Picture a tryptophan on a strand of the target, with an isoleucine and a phenylalanine nearby and a pair of loops carrying acidic side chains a little farther on. That was our site, on a Nudix hydrolase domain-containing protein from the Patescibacteria group, and the binder was an antibody Fv.

Target sequence: MKSHFVCAIIWRISPETSEFEFLVVDYRSTNPKSGQVSELQTKFPGGMNRVPDEPVGVTLQREILEETYLACLPDSIEIWKREIGEHTKYGFLIGTQDCRGELRTEVLNDKGDELSPPRWVPAATLGRELFHGHQGVYLAACRELGIFD

Starting design: VH: DVQLQESGPSLVKPSQTLSLTCSVTGDVDILSIQSWIRKFPGNRLEYMGYVDYDGDTYYNPSLKSRISITRDTSKNQYYLDLNSVTTEDTATYYCANTRRGYWGQGTLVTVSA VL: DIVLTQSPATLSVTPGNSVSLSCRASQSVDASLHWYQQKSHESPRLLIKFMRIRASGIPSRFSGSGSGTDFTLSINSVETEDFGMYFCQQSTFEGFTFGGGTKLEIK

The predicted pose of the binder on its target:
């Protein structure tokens, strides 16, 4: 059964520092059986397809909208891809100038899981706090933007 | 790596429809969009429009209802139709993925009686 | 439509000297301003995307700067292979447009 995961690396040039920043969310899960709460994890917005034949673009736009409240142009750059059997993971780079809307300000709760409001973080230092599973796509985004040249 | 190649007639008569095909090969982004751009004599570029990965289109308002851009995902081909051409439509036509900077080599189309 | 006005129309330069090419937008395009080079009988070549990010393989002598409506492409120490046409292009929700171009020629 084919499945996919997407993450959106939404970037801007900071109006204050002129440095690249990435939009991230902080995620905390609760084990539904034990009630144990995970450590807070900083991640790029993203998620899996919800039905087996969902187009990747629909997954991307839905996850961005749900997690950040932004609506973005369909003109993204695929900077990262991993295929594991019939599962494919994608990373897409999107400039904030290609998005519309106001960022979410409230915490989202879903079945005990908590998603903090999105926040801008300097790209050059994000790697220290970023969830381990997103390190590959983070480095690909930095490479595409020329951050560590 | 990605290659784009335009094909179609080099000569079209006024009032006819100009039809071009873009064939794309290589490892194309899953969410890519494909554009048509033309270059007039005198080195002016005009962005004509695009078709996105869902089949939705954007068209330059100056071309209004005479342009159609379509795709065939099974063939990785993209099509430009420009209706009711005049000599002012003489240009070199390019297909491109402008975000990635991939361009075909271009095809000169002359509109002449 | 957003109009992009490039100046000068023609710029003559001796190889080794540096130049700046201007692109002015009729309304803000934020950072969605891109630069292309086109030499005779070649397809356009993407130089700079999103105002200041060099495309892959572009030499460091090319750089972009600007804000909102006023953008500059700089070429430090022009080389003989740099002569040709230069275009700016914007990609906003208002639609996509090209500037009229600047011809860079040998002095």
């Amino acid at each position: 059964m084919k499945s996919h995961f997407v993450c959106a690396i939404i970037w801007r040039i900071s109006p204050e520092t002129s440095e690249f920043e990435f939009l991230v969310v902080d995620y905390r899960s609760t084990n539904p059986k034990s009630g144990q709460v995970s450590e807070l994890q900083t991640k790029f917005p993203g998620g899996m397809n919800r039905v087996p034949d969902e187009p990747v673009g629909v997954t991307l736009q839905r996850e961005i909208l749900e997690e950040t409240y932004l609506a973005c142009l369909p003109d993204s750059i695929e900077i990262w891809k991993r295929e594991i059997g019939e599962h494919t993971k994608y990373g897409f780079l999107i400039g904030t100038q290609d998005c519309r809307g106001e960022l979410r300000t409230e915490v989202l709760n879903d079945k005990g899981d908590e998603l903090s409001p999105p926040r801008w973080v300097p790209a050059a230092t994000l790697g220290r706090e970023l969830f381990h599973g997103h390190q590959g796509v983070y480095l690909a985004a930095c490479r595409e933007l020329g951050i560590f040249d | 790596d990605v290659q784009l190649q335009e094909s179609g007639p080099s000569l079209v008569k006024p009032s006819q429809t100009l039809s071009l095909t873009c064939s794309v090969t290589g490892d194309v982004d899953i969410l890519s969009i494909q554009s048509w751009i033309r270059k007039f004599p005198g080195n002016r570029l005009e962005y004509m429009g695009y078709v996105d990965y869902d089949g939705d289109t954007y068209y330059n308002p100056s071309l209004k209802s005479r342009i159609s851009i379509t795709r065939d995902t099974s063939k990785n081909q993209y099509y430009l139709d420009l209706n009711s051409v005049t000599t002012e439509d003489t240009a070199t036509y390019y297909c491109a993925n402008t975000r990635r900077g991939y361009w075909g080599q271009g095809t000169l189309v002359t509109v002449s009686a | 439509d957003i109009v992009l006005t490039q100046s000068p129309a023609t710029l003559s330069v001796t190889p080794g000297n540096s130049v700046s090419l201007s692109c002015r937008a009729s309304q803000s395009v934020d950072a969605s301003l891109h630069w292309y080079q086109q030499k005779s009988h070649e397809s356009p070549r993407l130089l700079i995307k999103f105002m200041r990010i060099r495309a892959s393989g572009i030499p460091s002598r090319f750089s972009g700067s600007g804000s909102g409506t006023d953008f500059t492409l700089s070429i430090n120490s022009v080389e003989t292979e740099d002569f040709g046409m230069y275009f700016c292009q914007q990609s906003t929700f208002e639609g996509f447009t090209f500037g009229g171009g600047t011809k860079l020629e040998i002095k």

I'll call the heavy chain HC and the light chain LC, numbering each sequentially rather than by an antibody scheme. Every structure and outcome here was computed, and none was confirmed by experiment.

At the start, HC I30 and L31 lay against a greasy patch around target V56 and F92, while HC R99 formed salt bridges with target D75 and D98. LC F50 and I53 met the tryptophan, target W11, and LC F93 rested on target L73, D98 and R100.

Here's what HC Y53F with LC F50L/F93L did to this binder: it lowered predicted affinity. The new HC phenylalanine still met target G57 and P74, and LC L93 kept its predecessor's partners. But LC L50 no longer reached target Q97, and LC R52 and I53 slipped off target I13 and W11. Shrinking the aromatic side chains may have loosened the fit, so the starting design remained the running best.

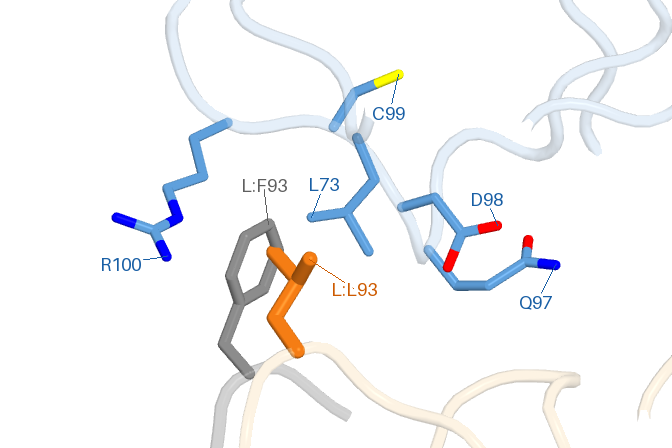
LC F93L beside target L73, Q97, D98, C99 and R100, with the old side chain gray, the new one orange and the target's residues blue. In every panel, a dashed line is a polar contact in that particular model; some don't hold up in repeat predictions, and the text doesn't count them.

The LC D30E/I53V mutant was expected to bind the target more avidly than the running best. In CDR-L1, the longer glutamate settled against target Q97, which the aspartate had only grazed, and LC S32 joined it there. In CDR-L2, valine gave up target W11 but kept F20 and L145. The extra reach toward Q97 plausibly helped, though neither edit was tried alone. Both were carried forward.

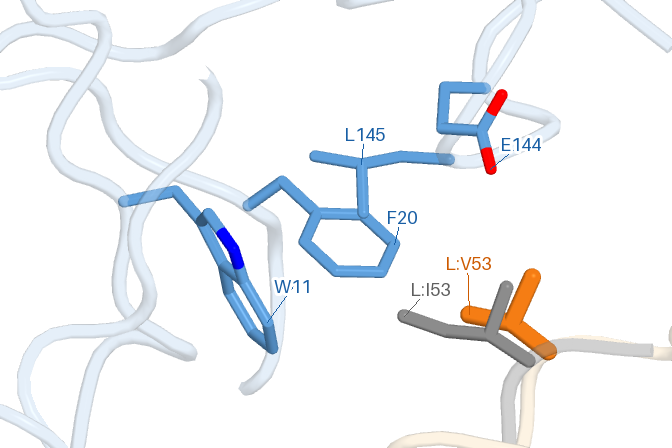
LC I53V with target W11, F20, E144 and L145.

The variant with HC Y50D and LC S32T was predicted to bind far less avidly than the running best. It could not be placed reliably on the target, so I can only reason from the old contacts. HC Y50 had skimmed target L73 and P74, an unpromising spot for a charge, and a branched threonine may have crowded target Q97 where LC S32 had fitted. We kept neither edit.

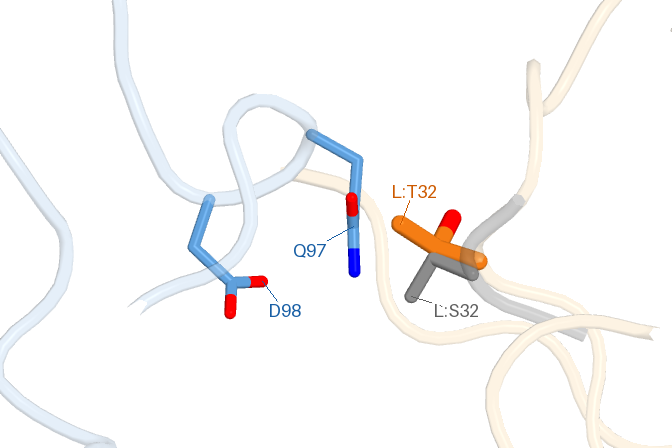
LC S32T near target Q97 and D98, with the variant laid onto the earlier design's pose.

The design carrying HC L31T and LC R52L/F93K was modelled as binding much worse, and no trustworthy complex emerged. HC L31 had covered target V56, G57 and F92. LC R52 had hydrogen-bonded to the backbone of target S18, which a leucine side chain cannot do. And lysine put a positive charge where LC F93 had lain against target L73 and R100. Any of these could have been responsible, and all were dropped.

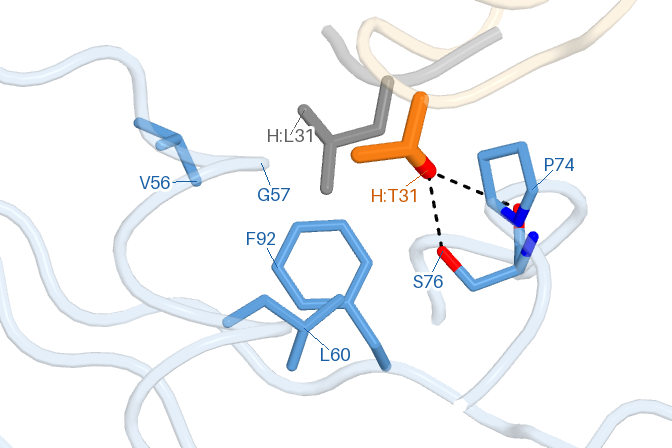
HC L31T with target V56, G57, L60, P74, S76 and F92.

Here's what HC I30R/I33L did: it cut predicted affinity sharply. The arginine gained a salt bridge with target E78, but it lost target F92 and came close to the like charge of target K81. Next door, HC D29 lost its hold on E78, while HC L33 added contact with target P74 and a backbone hydrogen bond to D75. My reading is that new polar bonds could not pay for disturbing the hydrophobic patch. The running best stood.

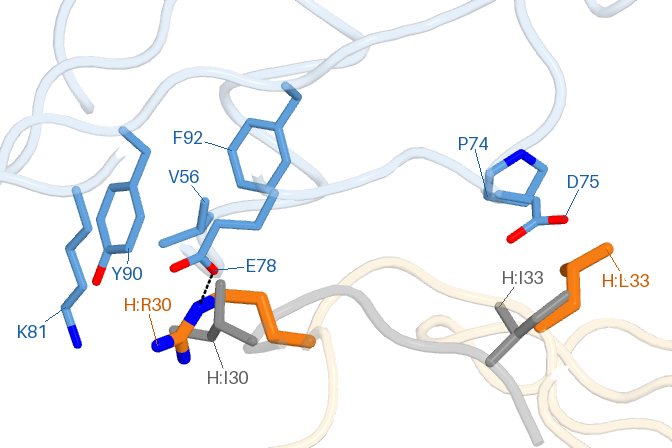
HC I30R/I33L among target V56, P74, D75, E78, K81, Y90 and F92.

The mutant with HC D52L/Y53I and LC F50Y was predicted to bind far less avidly than the running best. HC L52 still touched target P74, but HC I53 made no lasting contact where tyrosine had spanned target G57 and P74. LC Y50 kept target W11 and lost I77. Hydrogen bonds appeared at target S76 and Q97, yet HC D29 and I30 lost theirs to E78. Losing the HC ring may have been costly, and the edits were discarded.

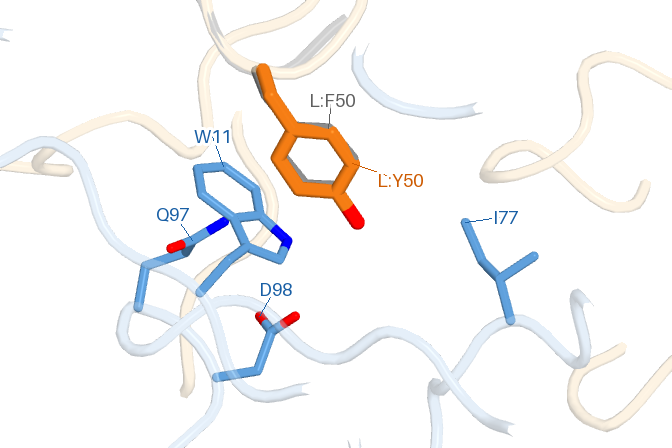
LC F50Y with target W11, I77, Q97 and D98.

The LC A31T/F50L/V53F/F93K variant was expected to bind far more weakly than the running best, and its position on the target was too uncertain to read. LC A31 had made only glancing contact. The other edits removed the ring from target W11, added bulk at F20 and L145, and again put lysine near R100. That lysine was a recurring suspect, but it was never isolated. Nothing was carried forward.

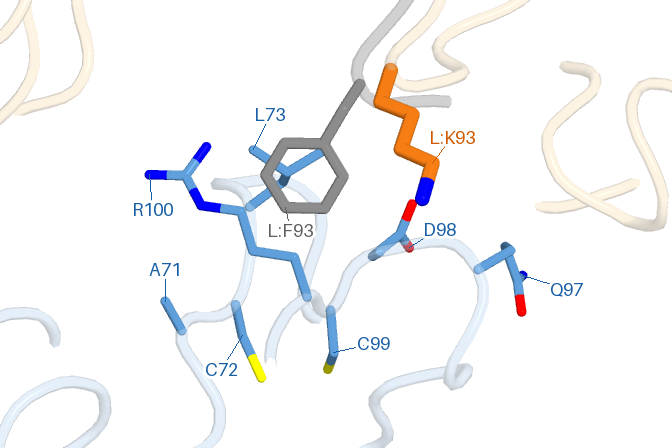
LC F93K with target A71, C72, L73, Q97, D98, C99 and R100.

The LC A31Q/T92N/F93W/E94D variant was modelled as binding the target better. Glutamine reached where alanine hardly could, lying against target W11 and I13 and hydrogen-bonding to T96 and Q97. In CDR-L3, N92 stayed peripheral, W93 extended to target A71, and D94 formed a salt bridge with target R100 where glutamate had found no stable partner. LC E30 also gained a hydrogen bond to target T96, though HC R99 lost one to the D75 backbone. The gain may well have been shared among these edits, and this became the running best.

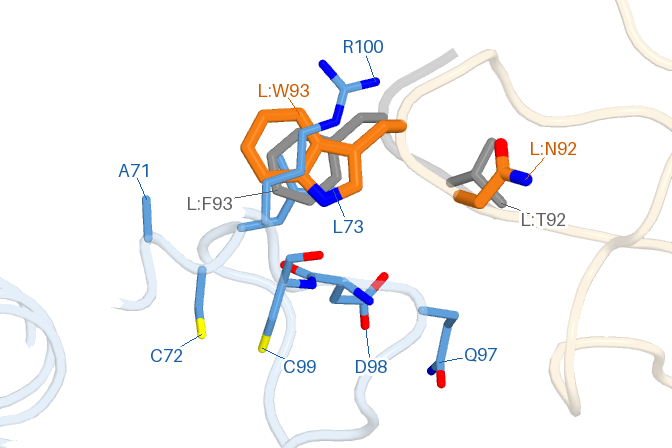
LC T92N/F93W with target A71, C72, L73, Q97, D98, C99 and R100.

Here's what HC D52A/D56S with LC S32G did: it raised predicted affinity. Locally, little changed. HC A52 kept target P74, HC S56 just brushed it, and LC G32 eased away from target Q97. Elsewhere, HC L31 gained target L60 and backbone hydrogen bonds with S76, while HC I30 lost its bond to target E78 and LC W93 left target D98. Perhaps smaller side chains and less negative charge near target D75 let the binder reseat itself. All three edits were kept.

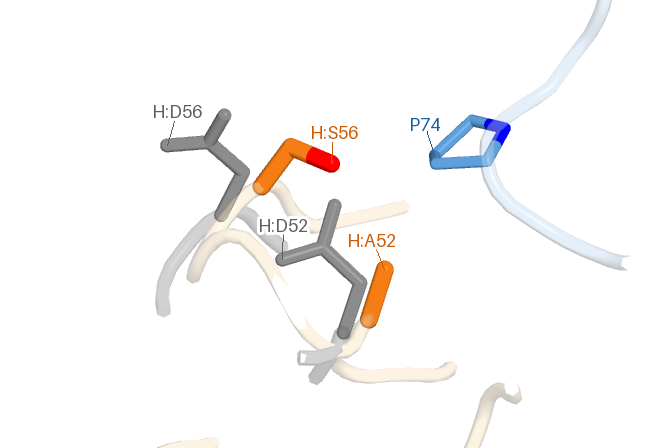
HC D52A/D56S beside target P74.

The LC V53P/W93E mutant was predicted to bind less avidly than the running best. Proline retained target F20 and L145. Glutamate, however, held only target L73, where tryptophan had stretched from A71 and C72 across to C99 and R100. The salt bridge from LC D94 to target R100 vanished too. An acid was apparently no substitute for a broad ring, even beside an arginine, and we left these edits behind.

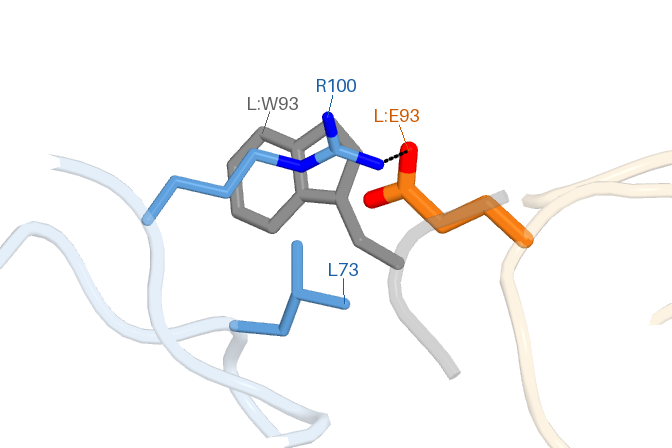
LC W93E near target L73 and R100, with the old binder laid onto the new pose.

The variant with HC I33Q and LC V53R/D94E had a lower predicted affinity than the running best. Its contacts looked attractive: HC Q33 hydrogen-bonded to target D75, LC E94 kept the bridge to target R100, and LC R53 bonded to the backbone of target R143 and E144 and paired with D149. But that arginine abandoned target F20, LC R52 lost target I13, and HC L31 lost a backbone bond with target S76. Exposed polar contacts may have been a poor trade for snug ones, and the design was set aside.

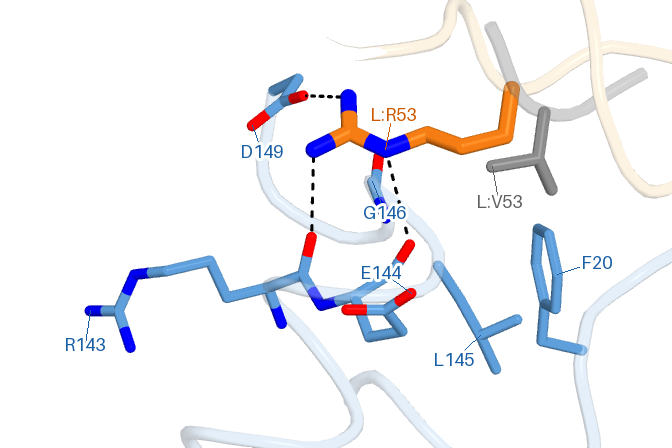
LC V53R with target F20, R143, E144, L145, G146 and D149.

The design with HC S32T/S56F and LC W93F was expected to bind about as well as the running best. HC T32 added a hydrogen bond to target D75, and HC F56 leaned on target P74. LC F93 covered much the same surface as tryptophan, trading target A71 for D98. Either ring seemed workable, although gains and losses could have cancelled. The running best was unchanged.

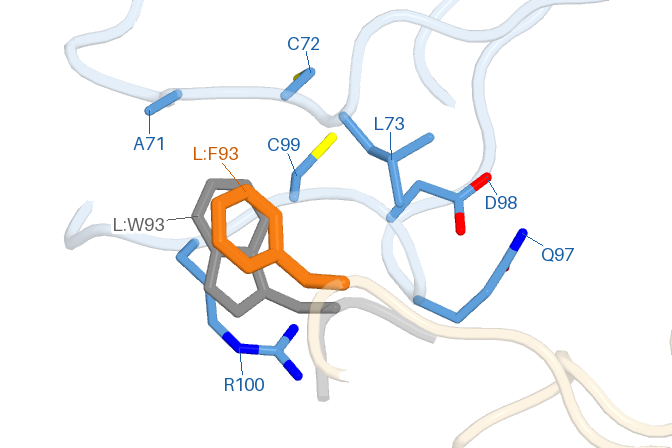
LC W93F with target A71, C72, L73, Q97, D98, C99 and R100.

Here's what HC L31M with LC R52Y/D94E did: it reduced predicted affinity. Methionine kept leucine's hydrophobic partners but lost one of its bonds to target S76, and LC E94 preserved the salt bridge. LC Y52 stayed on target I13 while giving up F20 and the S18 backbone. LC V53 also left F20, and LC Q31 lost its bond to the I13 backbone. That suggested the arginine had helped seat this side of the interface, and the edits were not kept.

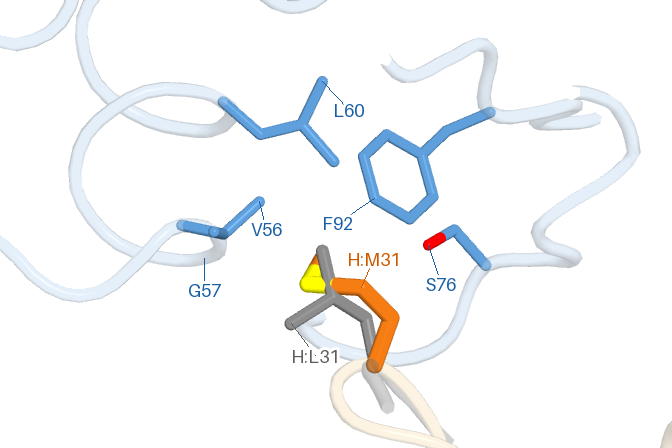
HC L31M with target V56, G57, L60, S76 and F92.

The mutant with HC I30F/Y53L/S56F and LC R52T was predicted to bind less avidly than the running best. HC F30 kept target V56 but lost Y90 and F92, and HC L31 came away from V56 and L60. HC L53 found no consistent partner, and LC T52 merely grazed target F20. HC F56 did meet target P74, but that apparently could not offset the losses, so this design was dropped.

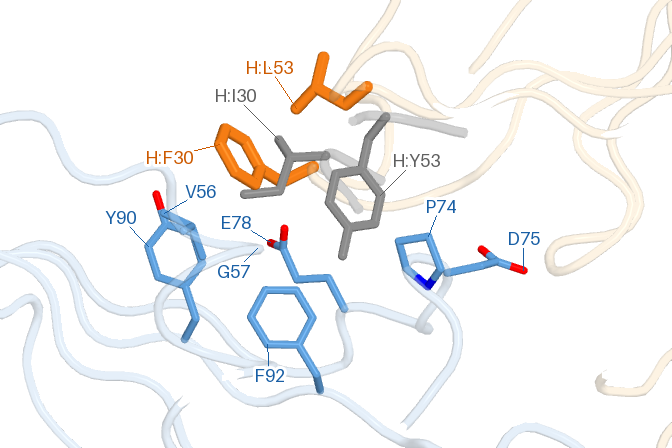
HC I30F/Y53L with target V56, G57, P74, D75, E78, Y90 and F92.

The best design overall therefore carried HC D52A/D56S and LC D30E/A31Q/S32G/I53V/T92N/F93W/E94D. It was predicted to bind far better than the start, with a confidently modelled interface.

Final design: VH: DVQLQESGPSLVKPSQTLSLTCSVTGDVDILSIQSWIRKFPGNRLEYMGYVAYDGSTYYNPSLKSRISITRDTSKNQYYLDLNSVTTEDTATYYCANTRRGYWGQGTLVTVSA VL: DIVLTQSPATLSVTPGNSVSLSCRASQSVEQGLHWYQQKSHESPRLLIKFMRVRASGIPSRFSGSGSGTDFTLSINSVETEDFGMYFCQQSNWDGFTFGGGTKLEIK

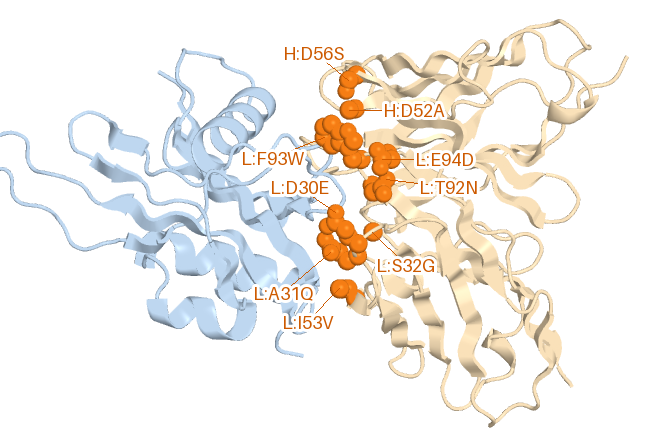
The whole final complex, with the target pale blue, the binder pale orange and the side chains that differ from the start as orange spheres.

So what did this target want? Because edits came in groups, these preferences are inferences. The predictions favored aliphatic side chains, HC I30 and L31, on the patch around target V56 and F92, and tyrosine at HC 53 over target G57 and P74. On the other chain, they favored phenylalanine at LC 50 against target W11, arginine at LC 52 for target I13 and the S18 backbone, a compact valine at LC 53 against target F20 and L145, and tryptophan or phenylalanine at LC 93 across target L73 and R100.

Around that core, they favored polar side chains long enough to reach target T96 and Q97, namely LC E30 and Q31, with aspartate at LC 94 facing target R100 and small residues at HC 52 and LC 32. HC R99 and LC K49, never edited, supplied salt bridges to target acids. What the predictions argued against was a charge at HC 30 or LC 93, replacing the interface rings with aliphatic side chains, and buying new polar bonds at the expense of hydrophobic fit.